Client: My target is a thioredoxin family protein from Microbacteriaceae: MDIELLHIDDCPSWVDTRRRLEAALRATGFGDTPIRLRVVTTGEEAARLRFAGSPTILLDGADLFPGGEPASDVACRVYATPTGLAGLPTTEQLIDAIASRAR

The starting design is an 81-residue minibinder: NNLDLDRIERESEGWSADEFRAMLRNMLRELREAGDPDANFIIDGLREYISDPSRDAEKLRYRLRIMIQVLRRYRRAKARQ

Predicted starting complex, target first:
Amino acid sequence: MDIELLHIDDCPSWVDTRRRLEAALRATGFGDTPIRLRVVTTGEEAARLRFAGSPTILLDGADLFPGGEPASDVACRVYATPTGLAGLPTTEQLIDAIASRAR
Amino acid sequence: NNLDLDRIERESEGWSADEFRAMLRNMLRELREAGDPDANFIIDGLREYISDPSRDAEKLRYRLRIMIQVLRRYRRAKARQ
């Protein structure tokens, strides 16, 4: 299983997203899976990497949350969570997404 | 929200640092005055960014471009609720 976290510095929620993703990987039995970080700097790179705004999480090259809008430039992502809109998913959303995709 | 994001995107190409910062403050003020808790993550990030005196014109231009896309995504997400 291959986990990538695509981000930009101007969307700072990636720091908390990495922490939540580490916890979610541990909770789903993938605690030894490393998270590869990648900074997105150009619109061409964003398009090539299937970047949907920062943070984007790829599991085996596919967006963990496939409803994200593709980005043609660097952008911050908006996640719908049970408590409202946010710049990152909840840990529970990450757990559910990993468990669904890894099975 | 009354900000005309398409006009801002078209008109901002030659702005000075002061003009970029003024627009970012306008965005911050309008979001804060709307009182929508779903906008809090945008407000918090923007407030911290524009309070940093080290931001030059290139960084402010870049942040404005990001904010236009963030606000477009936010408006679409609110419309789906």
């Amino acid at each position: 299983m291959d986990i990538e976290l695509l981000h930009i510095d101007d969307c700072p929620s990636w720091v908390d997203t990495r922490r939540r993703l580490e916890a979610a990987l541990r909770a789903t039995g993938f605690g030894d899976t490393p998270i590869r970080l990648r900074v997105v700097t150009t619109g061409e790179e964003a398009a090539r990497l299937r970047f949907a705004g920062s943070p984007t999480i790829l599991l085996d090259g596919a967006d963990l949350f496939p409803g994200g809008e593709p980005a043609s430039d660097v952008a911050c992502r908006v996640y719908a969570t049970p408590t409202g809109l946010a710049g990152l998913p909840t840990t529970e959303q990450l757990i559910d997404a990993i468990a669904s995709r890894a099975r | 929200n009354n900000l005309d994001l398409d006009r801002i995107e078209r008109e901002s190409e030659g702005w000075s640092a002061d003009e970029f910062r003024a627009m970012l403050r306008n965005m911050l003020r309008e979001l804060r005055e709307a009182g929508d808790p779903d906008a809090n993550f945008i407000i918090d990030g923007l407030r911290e960014y524009i309070s940093d005196p080290s931001r030059d014109a290139e960084k402010l231009r870049y942040r404005l471009r990001i904010m236009i896309q963030v606000l477009r995504r936010y408006r679409r997400a609110k419309a789906r609720q």

Where does it sit?

Consultant: Its third and fourth helices lie mostly against target loops, around Asp10, Glu69 to Val78, and Leu85 to Gly87. All structures and binding outcomes here are computed predictions, not measurements. Each mutant is compared with the template, the best design so far.

Client: Binder Gln69 rests against target Ala75. Is asparagine in place of Gln69 likely to hurt?

Consultant: No, it is predicted to help greatly, and this becomes the template. Asn69 keeps that contact and hydrogen-bonds to target Asp73 and the Val74 backbone. The shorter side chain probably positions its amide better.

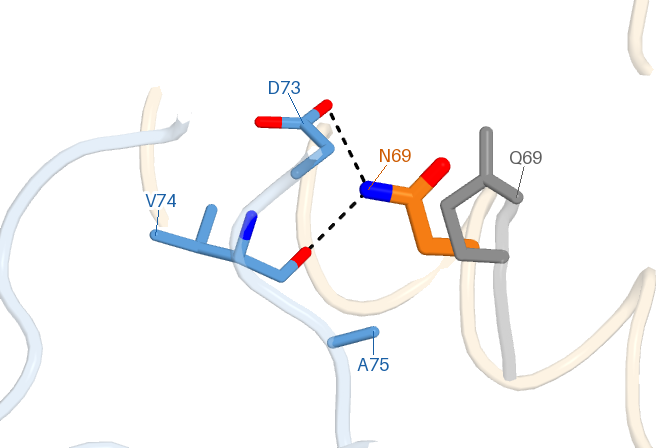
Asparagine (orange) in place of Gln69 (gray), with target Asp73, Val74 and Ala75 (blue). Throughout, dashed lines are the polar contacts of just the one model drawn; the text follows the consensus of the predictions, so the two can differ.

Client: Binder Ile66 touches target Asp10 and Val74, and Arg76 forms a salt bridge with target Glu69. Does alanine in place of Ile66, with proline in place of Arg76, make a poorer binder?

Consultant: Yes, far poorer by prediction, with no reliable placement on the target. Lost packing, a lost charge pair or a proline-distorted helix could each contribute.

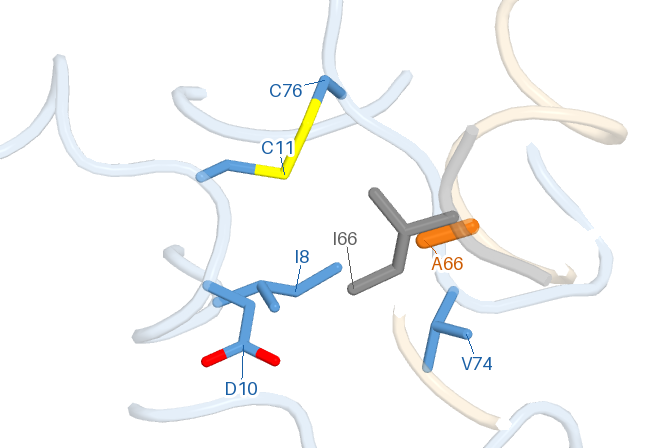
Alanine in place of Ile66, overlaid on the template's pose near target Asp10 and Val74.

Client: Binder Arg63 grazes target Asp10, and Val70 meets target Cys76. Is lysine in place of Arg63, with leucine in place of Val70, better or worse?

Consultant: Better, as modelled, so both carry forward. Each keeps its partner, while binder Tyr49 gains packing and a backbone hydrogen bond at target Asp10. Leucine may fill the space more fully, but neither substitution can be credited alone.

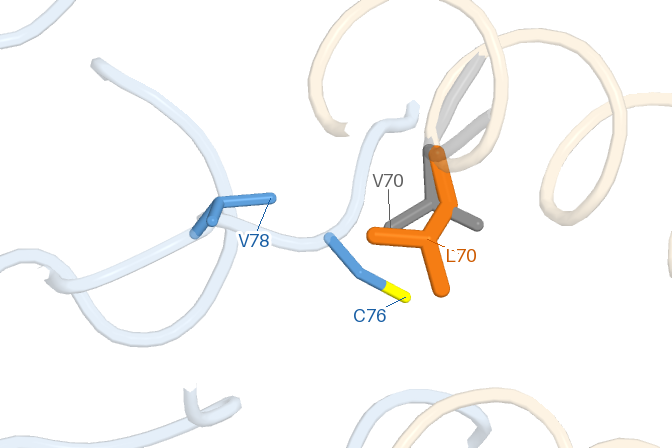
Leucine in place of Val70, with target Cys76 and Val78.

Client: Binder Arg73 hydrogen-bonds to the target backbone at Ala52, Glu69 and Pro70. Would leucine in place of Arg73 improve our hit?

Consultant: No, it is a predicted setback. Leucine only brushes the target, and its side chain cannot make those bonds, which likely explains the decline.

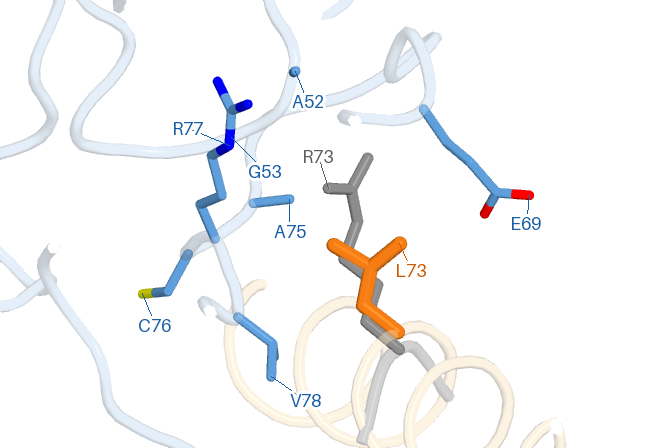
Leucine in place of Arg73, with target Ala52, Glu69 and Ala75 to Val78.

Client: Binder Tyr74 leans on target Leu85. Would leucine in place of Tyr74 harm the interaction?

Consultant: Yes, severely, according to the prediction, and no dependable arrangement emerges. The broad aromatic ring may be needed to support that loop.

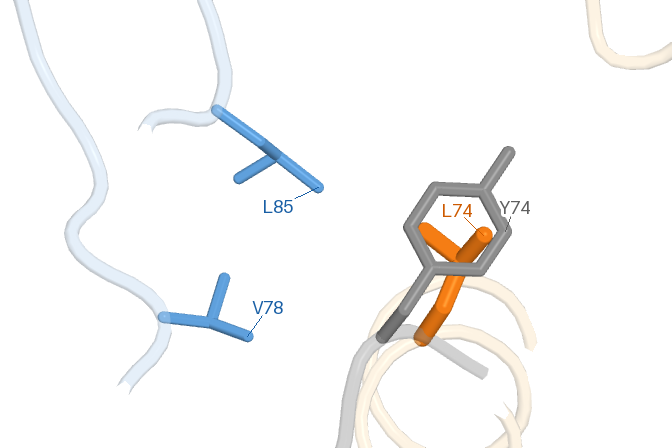
Leucine in place of Tyr74, overlaid on the template's pose near target Val78 and Leu85.

Client: Binder Arg76 pairs with target Glu69. Is the mutant with tyrosine in place of Arg76 a poorer binder?

Consultant: Yes, it is expected to be poorer. Tyrosine finds no lasting contact, suggesting that the positive charge matters beside this glutamate.

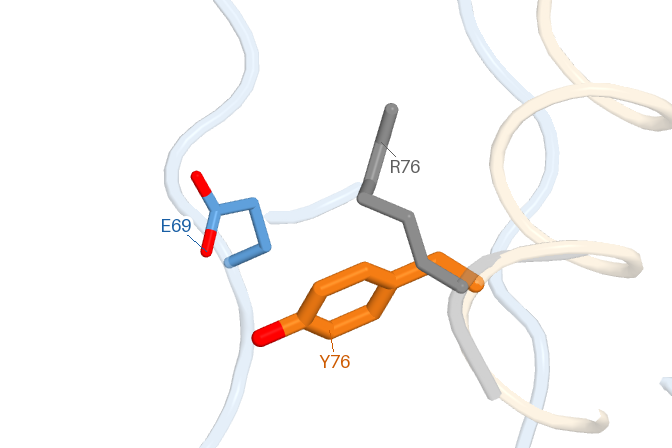
Tyrosine in place of Arg76, with target Glu69.

Client: Binder Gly45 has no stable contact with the target. Does glutamine in place of Gly45 turn the template into a better or a worse binder?

Consultant: A better one, by prediction, and this mutant becomes the template. Gln45 reaches target Pro12, as does binder Glu48, while binder Tyr62 gains a hydrogen bond to the target's Thr41 backbone. Glutamine plausibly extends the interface and steadies the helix.

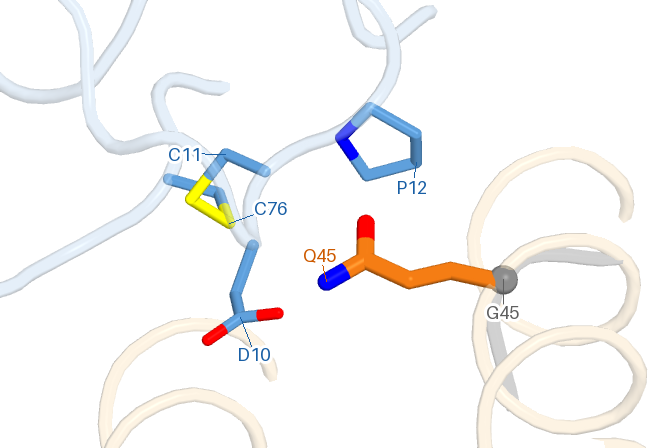
Glutamine in place of Gly45, with target Asp10, Cys11, Pro12 and Cys76.

Client: Binder Asn69 and Arg73 both hydrogen-bond to target loops. Would histidine in place of Asn69, with isoleucine in place of Arg73, be an improvement?

Consultant: No, a large computed setback. His69 touches target Asp73 and Ala75, and Ile73 touches target Val78, but both positions lose their hydrogen bonds. Packing apparently cannot compensate, though each substitution's share is unclear.

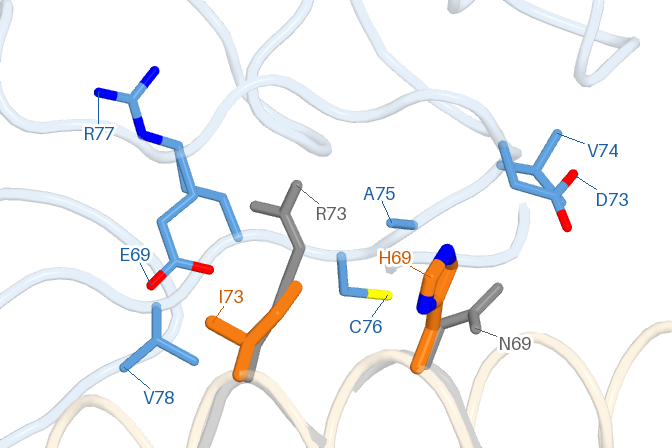
Histidine in place of Asn69 and isoleucine in place of Arg73, with target Asp73 to Val78.

Client: Binder Phe41 nestles against target Val78, Leu85, Ala86 and Gly87. Is isoleucine in place of Phe41 likely to hurt?

Consultant: Yes, it is predicted to hurt badly, leaving the binder's position uncertain. A smaller, branched side chain probably cannot cover this patch as a flat ring does.

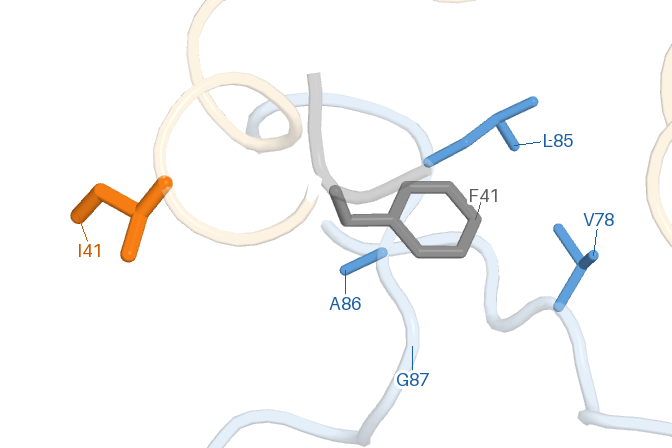
Isoleucine in place of Phe41, overlaid on the template's pose near target Val78 and Leu85 to Gly87.

Client: At that same patch, binder Asp38 touches target Leu85 and hydrogen-bonds to its backbone. Is serine in place of Asp38, with methionine in place of Phe41, poorer?

Consultant: Yes, much poorer in the model, with no convincing complex. Losing the ring may again matter, but serine's effect cannot be separated out.

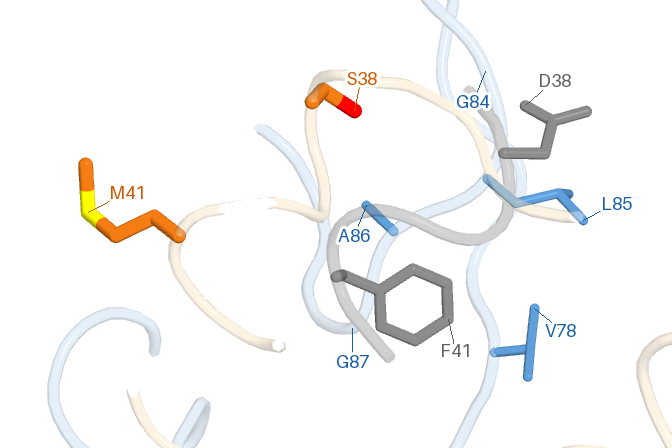
Serine in place of Asp38 and methionine in place of Phe41, overlaid on the template's pose near target Val78 and Gly84 to Gly87.

Client: Binder Tyr62 contacts target Asp10, Thr41 and Val74, while Gln81 skims target Leu85. Is valine in place of Tyr62, with valine in place of Gln81, better or worse?

Consultant: Worse, by prediction. Val62 only grazes target Asp10, and Val81 has no consistent partner. Losing tyrosine's reach and hydrogen bond seems the likelier cause, though the pair leaves that open.

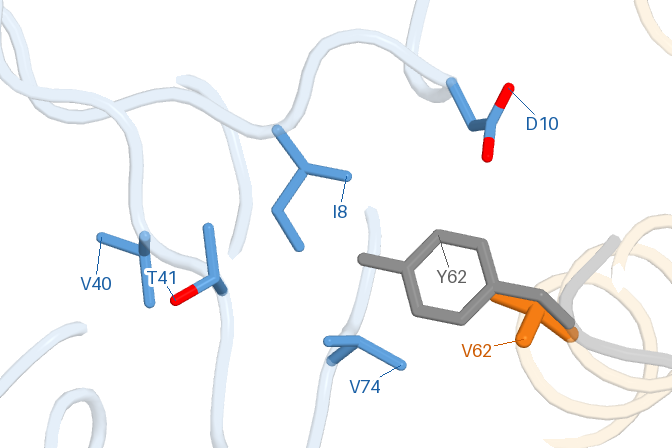
Valine in place of Tyr62, with target Asp10, Thr41 and Val74.

Client: Binder Tyr74 still meets target Leu85. Would leucine in place of Tyr74 improve the template now that it carries Gln45?

Consultant: No, it is again a large predicted setback. Leucine does touch target Leu85, but binder Glu48 and Tyr49 lose target Pro12 and Asp10, respectively. The local contact doesn't explain so large a drop.

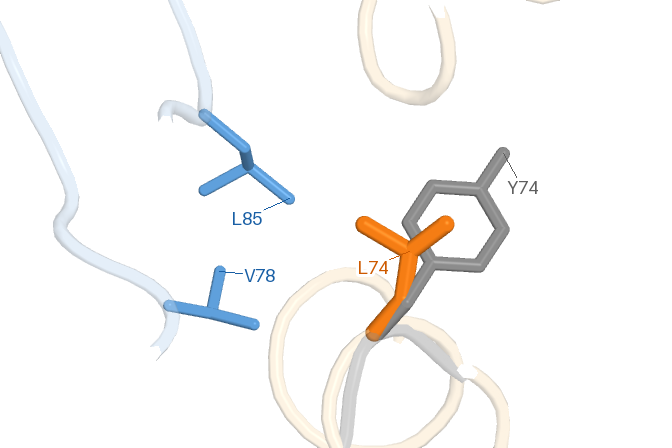
Leucine in place of Tyr74, with target Val78 and Leu85.

Client: Binder Leu70 sits against target Cys76. Would alanine in place of Leu70 hurt?

Consultant: Yes, it is expected to. Alanine keeps the contact, but the binder shifts, and its Asp38 lets go of target Leu85. Bulk here may keep the helices properly seated.

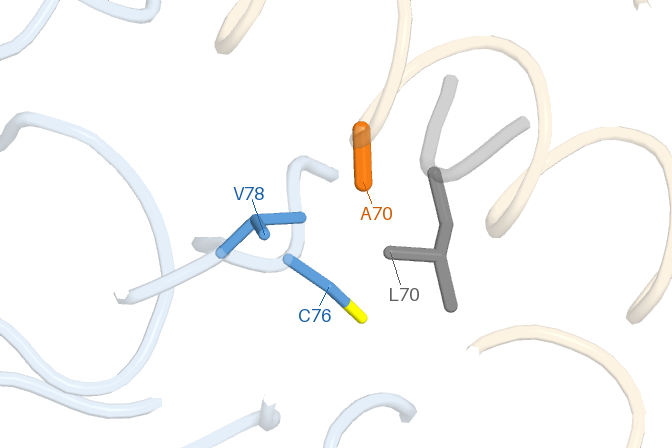
Alanine in place of Leu70, with target Cys76 and Val78.

Client: Binder Gln45 touches target Pro12. Does methionine in place of Gln45 give a poorer binder?

Consultant: No, a roughly equivalent one as modelled, so glutamine stays. Methionine touches target Pro12 and also Cys76, suggesting that reach matters more here than the amide.

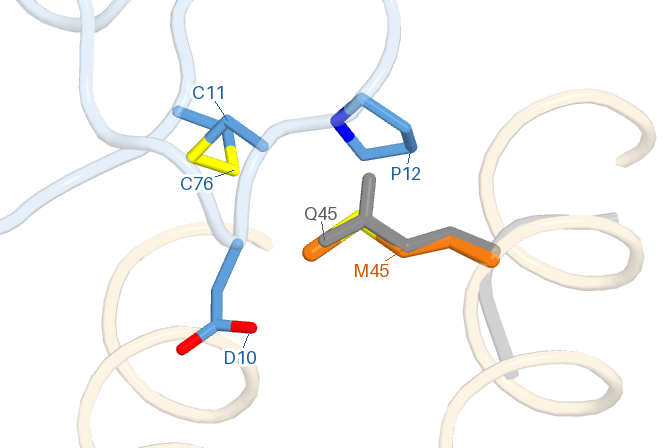
Methionine in place of Gln45, with target Pro12 and Cys76.

Client: Binder Phe41 covers the target's Leu85 patch, and binder Arg73 hydrogen-bonds to the backbones of target loops. Is valine in place of Phe41, with tyrosine in place of Arg73, better or worse?

Consultant: Far worse in the prediction, with no trustworthy binding geometry. Both probably contribute, since other substitutions at each position hurt on their own.

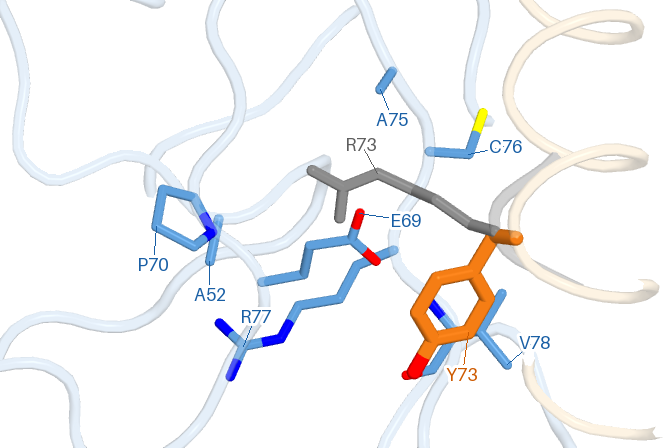
Tyrosine in place of Arg73, overlaid on the template's pose near target Ala52, Glu69 and Pro70.

Client: Binder Arg32, on the second helix, has no regular target partner. Would glutamate in place of Arg32 improve our hit?

Consultant: No, it is computed to be a lateral change, and the template stands. Glutamate also stays clear of the target, presumably why reversing the charge matters little.

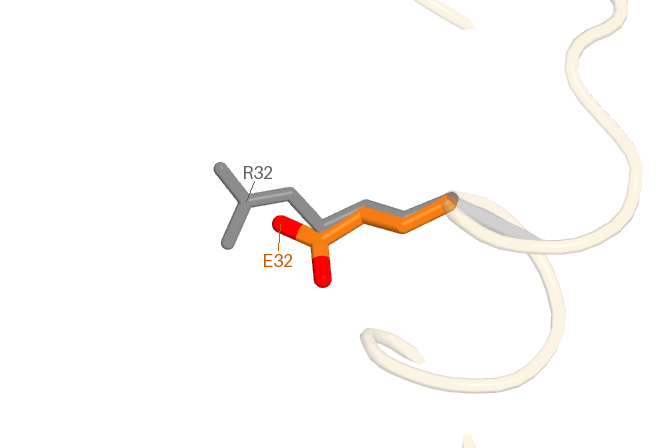
Glutamate in place of Arg32, with no target residue nearby.

Client: Which design comes out best?

Consultant: The one carrying Gln45, Lys63, Asn69 and Leu70. It is predicted to bind far better than the start, with a confidently modelled interface: NNLDLDRIERESEGWSADEFRAMLRNMLRELREAGDPDANFIIDQLREYISDPSRDAEKLRYKLRIMINLLRRYRRAKARQ

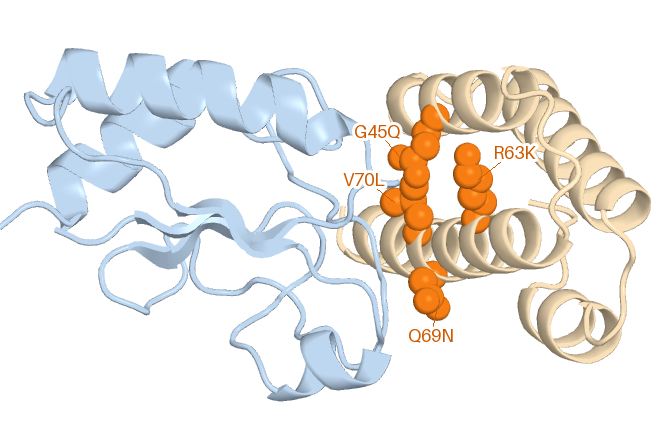
The final complex, with the target pale blue, the binder pale orange and the substituted side chains as orange spheres.

Client: So what does this target want from a binder?

Consultant: The predictions favor aromatic rings at binder positions 41 and 74 against target Leu85, leucine's bulk at 70 against target Cys76, and a long side chain, glutamine or methionine, at 45 against target Pro12.

They also favor well-placed polar groups: binder Asn69 for target Asp73 and the Val74 backbone, binder Arg73 for the loop backbones, and binder Arg76 for the charge on target Glu69. Binder Asp38 and Tyr62 look worth keeping, though that evidence comes from paired substitutions.

They argue against trading those rings for aliphatic side chains, shrinking position 70 to alanine, replacing either arginine with an uncharged residue and, probably, putting proline in the fourth helix.